Interviewer: The target is a DUF2642 domain-containing protein from Bacillales: MNEKWNLNDPYVYGALNGLLNQPISVQTPRGSVRGMLRKVMPDHIVVQMGGAPFYIRINQIIWFKPEATRITPDSAE

The starting design is an antibody Fv, numbered sequentially along each chain: VH: QVQLQQSAAELARPGASVKMSCKASGYTFTGHYIHWIKQRPGQGLEWIGYINIGVGYIEYNQKFRDKTTLTADKSSSTAYMQLSSLTSEDSAVYYCARDSDTFTDLAYWGQGTLVTVSA VL: QAVVTQESALTTSPGETVTLTCRSSTGAVTTSNNANWVQEKPDHLFTGLIGGTSNRFPGVPARFSGSLIGDKAALTITGAQTEDEAIYFCALAYGRLMVFGGGTKLTVL

How does it sit?

Designer: Heavy Tyr33 and Asn52 hydrogen-bond to the target's Asn17 and Val40 backbone. Heavy CDR3 lies against the strand carrying Arg38 and Lys39, while the light chain reaches Asn21 and Met36. All structures and changes in binding here are computed, not measured.

Interviewer: What happens with heavy His32Gln, Tyr33Met and Asp101Tyr together?

Designer: That design is a poorer predicted binder. Gln32 loses a faint contact, Tyr101 gains a backbone hydrogen bond to target Lys39, and the pose shifts. Methionine drops Tyr33's hydrogen bonds and its packing against target Lys39 and Met41, a likely cost, though not isolated here.

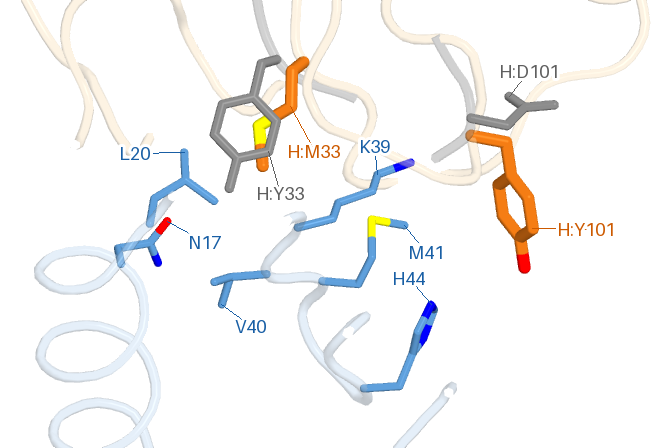
Heavy Tyr33Met and Asp101Tyr near target Lys39, Val40 and Met41, with old side chains gray, new ones orange and target residues blue. The close-ups each come from a single predicted structure, whose polar contacts are dashed; only those that persist from model to model count as bonds in the text.

Interviewer: And heavy Asn52Val with light Asn34Tyr?

Designer: It scores far below the start. No reliable pose emerges. Valine cannot make Asn52's side-chain hydrogen bonds, and tyrosine adds bulk near target Asn21 and Arg38, so either could be responsible.

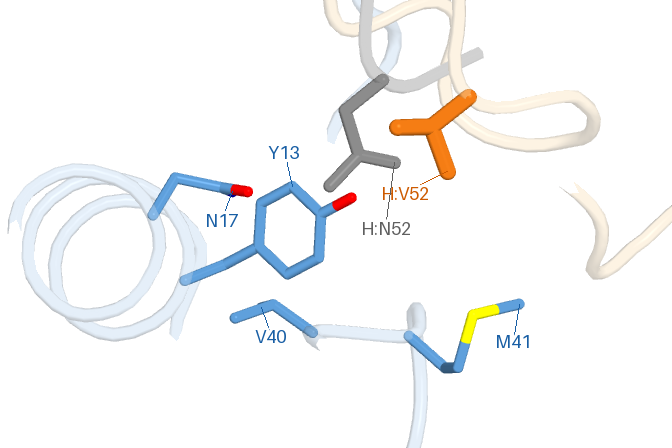
Heavy Asn52Val near target Asn17 and Val40.

Interviewer: What about heavy Thr104Val alone?

Designer: It is predicted to be beneficial, and becomes the incumbent, the design each new round builds on. Threonine touches target Leu20 and hydrogen-bonds to the Arg38 backbone. Valine gives up that bond but nestles against both Leu20 and Lys39, suggesting this spot prefers a nonpolar group of similar size.

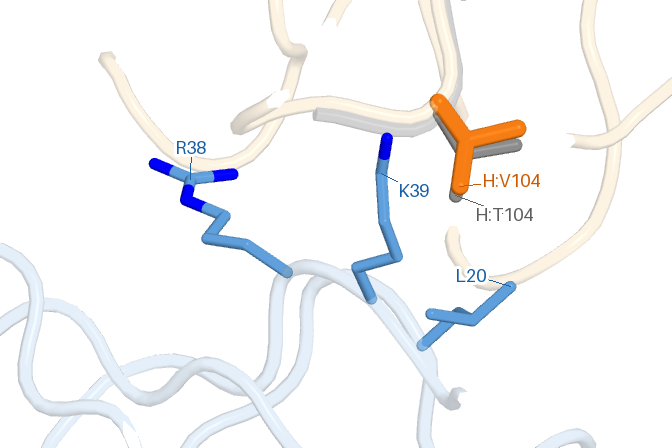
Heavy Thr104Val beside target Leu20, Arg38 and Lys39.

Interviewer: Then heavy Tyr57His and light Ser32Ile?

Designer: The pair scores above the incumbent, and both carry forward. Histidine stays against target Asn17 but leaves Gly14, while heavy Tyr33 loses its bond to Asn17. Isoleucine keeps serine's contact with target Met36 and also reaches Ile71. That hydrophobic match plausibly helps, but the two changes cannot be separated.

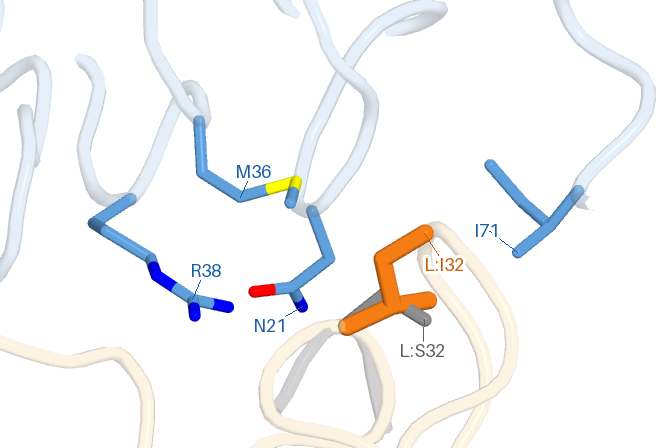
Light Ser32Ile near target Met36 and Ile71.

Interviewer: How does heavy Asn52Ser fare?

Designer: It is predicted to be deleterious. Asparagine hydrogen-bonds to the target's Val40 backbone, which the shorter serine only grazes. Heavy Tyr33 regains its bond to target Asn17, apparently without compensating. Position 52 seems to need reach as well as polarity.

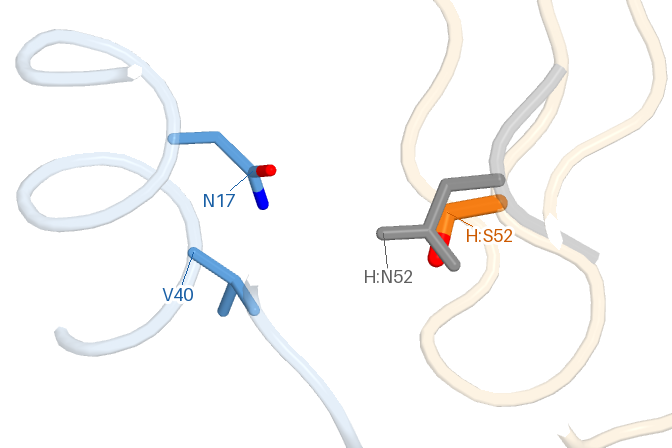
Heavy Asn52Ser near target Asn17 and Val40.

Interviewer: What of heavy Thr102Val with light Arg96Lys?

Designer: The round is predicted to be neutral, so the incumbent stays. Valine settles against target Pro53, which threonine only brushes. Lysine trades arginine's contact with target Asn17 for Leu20. The effects may be small, or may cancel.

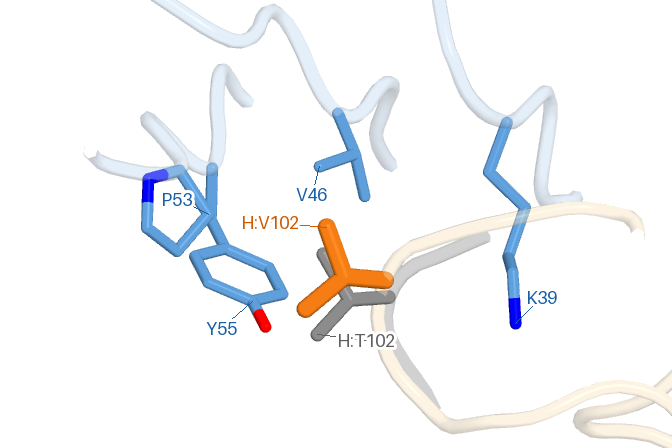
Heavy Thr102Val near target Val46, Pro53 and Tyr55.

Interviewer: Suppose heavy Ile34Met joins those two changes.

Designer: That scores about level with the incumbent. Val102 and Lys96 behave as before, and neither residue at heavy 34 holds a lasting contact with the target.

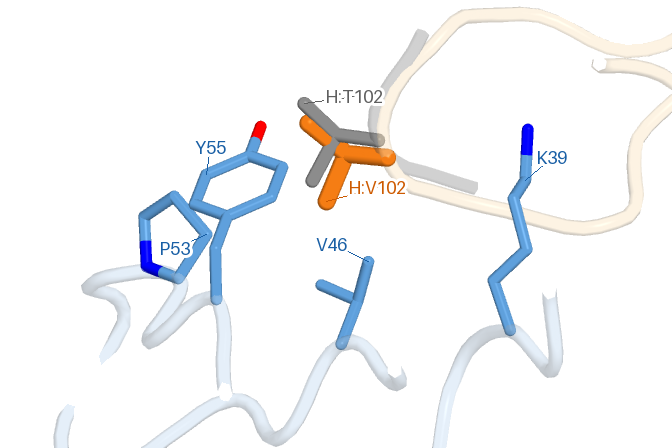
Heavy Thr102Val with target Lys39, Val46, Pro53 and Tyr55.

Interviewer: And heavy Tyr50Lys and Asp99Val with light Arg96Trp?

Designer: This is a far poorer predicted binder. Its pose is too uncertain to read contacts from. Valine cannot keep Asp99's salt bridge to target Lys39, lysine replaces a ring resting on Leu20 with a charge, and tryptophan brings bulk near Asn17. Any of these could do harm.

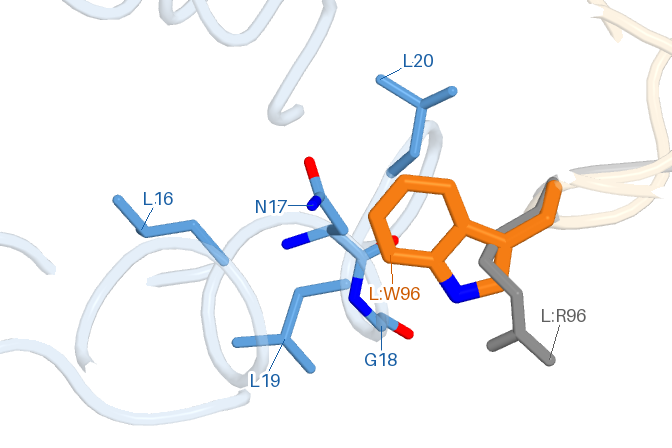
Light Arg96Trp, laid onto the earlier design's pose, near target Asn17, Gly18 and Leu20.

Interviewer: What if light Ala28Val accompanies heavy Thr102Val and light Arg96Lys?

Designer: The combination is predicted to be neutral. Val102 again meets target Pro53 and Lys96 meets Leu20. Light 28 has no persistent target contact as either residue, so the added bulk seems to go unused.

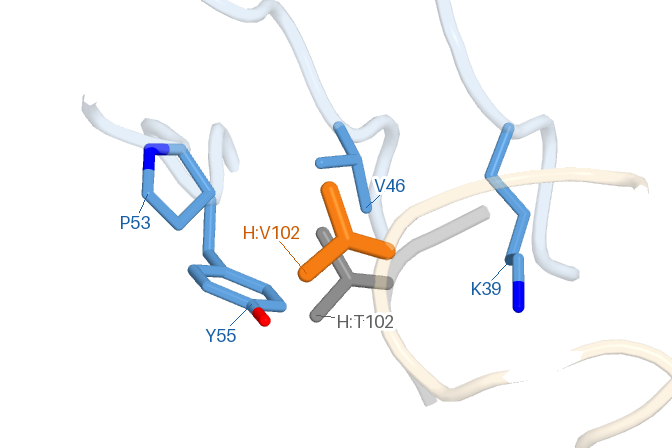
Heavy Thr102Val beside target Pro53 and Tyr55.

Interviewer: How about heavy Ile34Met, Thr102Val and Leu106Ala?

Designer: That is a better predicted binder, and all three enter the incumbent. Valine rests on target Pro53, while positions 34 and 106 make no lasting target contact before or after. Compared with the neutral round containing Met34 and Val102, this one adds Ala106 and retains light Arg96. Either difference might matter, and the contacts do not settle it.

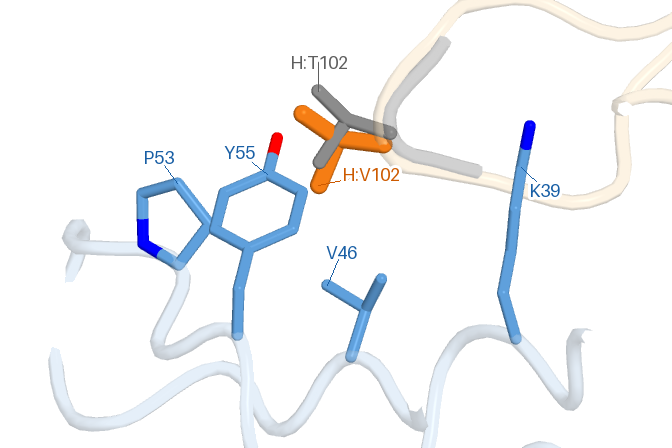
Heavy Thr102Val facing target Val46 and Pro53.

Interviewer: What does light Arg96Ser do by itself?

Designer: It scores about the same as the incumbent and is not kept. Arginine lies along target Asn17 and Gly18, whereas serine touches Leu20. A long, positive side chain appears unnecessary here.

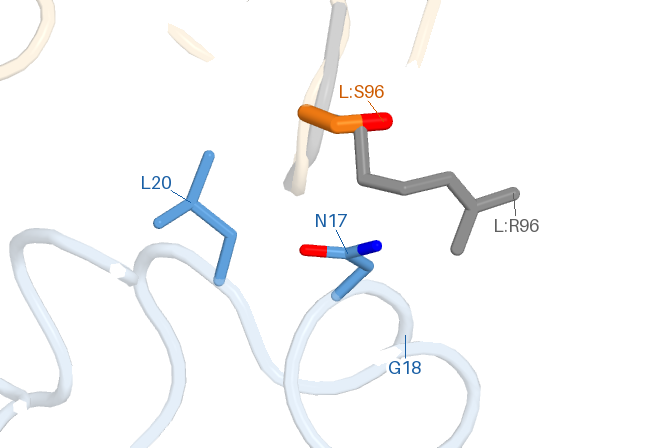
Light Arg96Ser near target Asn17, Gly18 and Leu20.

Interviewer: And light Ala93Tyr with Gly95Leu?

Designer: Together they are predicted to be deleterious. Tyrosine presses more closely on target Asn21 than alanine does, but leucine loses glycine's backbone hydrogen bond to that residue. Heavy His57 also loses a bond to target Asn17, although others form nearby. The loop may need glycine's flexibility, or may lack room for tyrosine.

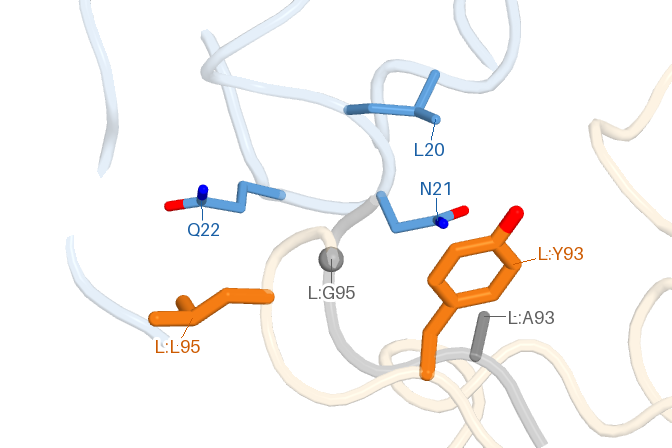
Light Gly95Leu and Ala93Tyr near target Leu20, Asn21 and Gln22.

Interviewer: What comes of heavy Gly54Leu with light Thr31Tyr?

Designer: The design scores below the incumbent. Leucine firms up glycine's faint contact with target Trp5 and Pro42. Tyrosine keeps the backbone bond to Arg38 and adds a hydrogen bond to Glu77. However, heavy Tyr50, Val55 and Asp99 lose packing against target Leu20, Met41 and Lys39, respectively. Bulk at the edges may loosen the center.

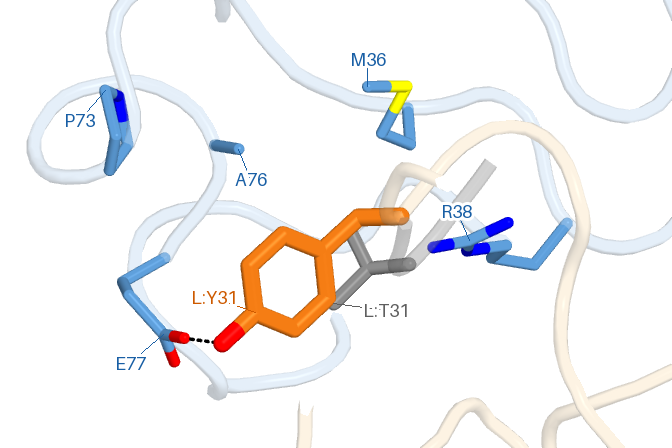
Light Thr31Tyr near target Arg38 and Glu77.

Interviewer: How do heavy Tyr50Phe, Val55Ile and Ser100Ala compare?

Designer: They are predicted to be neutral overall, leaving the incumbent in place. Phenylalanine still covers target Leu20, and alanine keeps the backbone bond to Lys39, so both hydroxyls look dispensable. Isoleucine retains target Tyr13 and Pro42 but loses Met41.

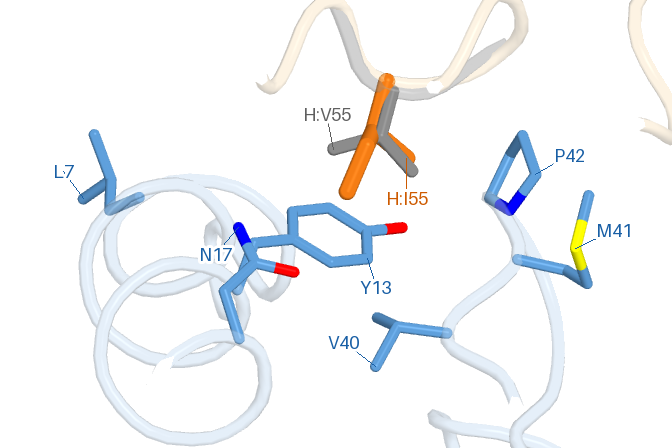
Heavy Val55Ile near target Tyr13, Met41 and Pro42.

Interviewer: And heavy Tyr33Trp?

Designer: It scores far below the incumbent. Tryptophan touches target Leu20 and Met41, but loses tyrosine's packing on Lys39 and its hydrogen bond to the Val40 backbone. Several neighboring contacts rearrange too. Since methionine also loses that bond in a poorer predicted binder, tyrosine's shape and hydroxyl probably both matter.

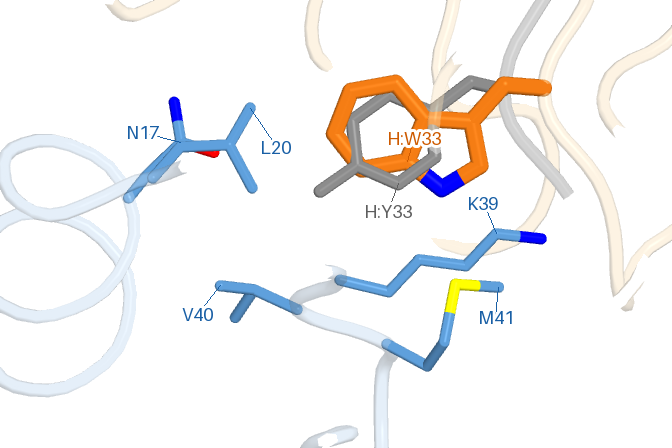
Heavy Tyr33Trp near target Leu20, Lys39, Val40 and Met41.

Interviewer: Which design is best overall?

Designer: The one carrying heavy Ile34Met, Tyr57His, Thr102Val, Thr104Val and Leu106Ala, plus light Ser32Ile. It is a far better predicted binder than the start, with a confidently modelled interface.

Its sequence is: VH: QVQLQQSAAELARPGASVKMSCKASGYTFTGHYMHWIKQRPGQGLEWIGYINIGVGHIEYNQKFRDKTTLTADKSSSTAYMQLSSLTSEDSAVYYCARDSDVFVDAAYWGQGTLVTVSA VL: QAVVTQESALTTSPGETVTLTCRSSTGAVTTINNANWVQEKPDHLFTGLIGGTSNRFPGVPARFSGSLIGDKAALTITGAQTEDEAIYFCALAYGRLMVFGGGTKLTVL

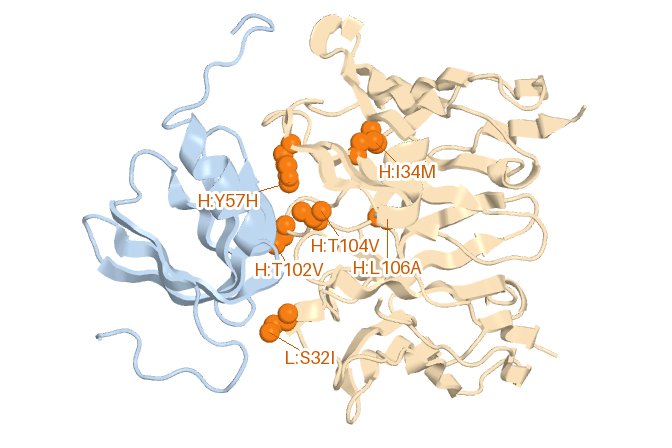
The final complex, with the target pale blue, the binder pale orange and side chains that differ from the start as orange spheres.

Interviewer: So what does this target want from a binder?

Designer: The predictions favor precise polar contacts around target Lys39 and Val40. Heavy Tyr33 and Asn52 bond to the Val40 backbone, and each is costly to replace alone. Heavy Asp99 pairs with Lys39, and light Gly95 bonds to target Asn21, though both are changed only alongside other residues.

Around these, the predictions favor modest nonpolar side chains, most clearly valine at heavy 104 against Leu20 and Lys39. The best design also sets heavy Val102 on Pro53, light Ile32 on Met36, heavy Val55 on Tyr13, Met41 and Pro42, and aromatic rings at heavy 50 on Leu20 and heavy 103 on Arg38 and Gln48. Light 96 tolerates serine.

They disfavor enlarging heavy 33 to tryptophan, shortening heavy 52, and adding bulk that wins new contacts while disturbing established ones.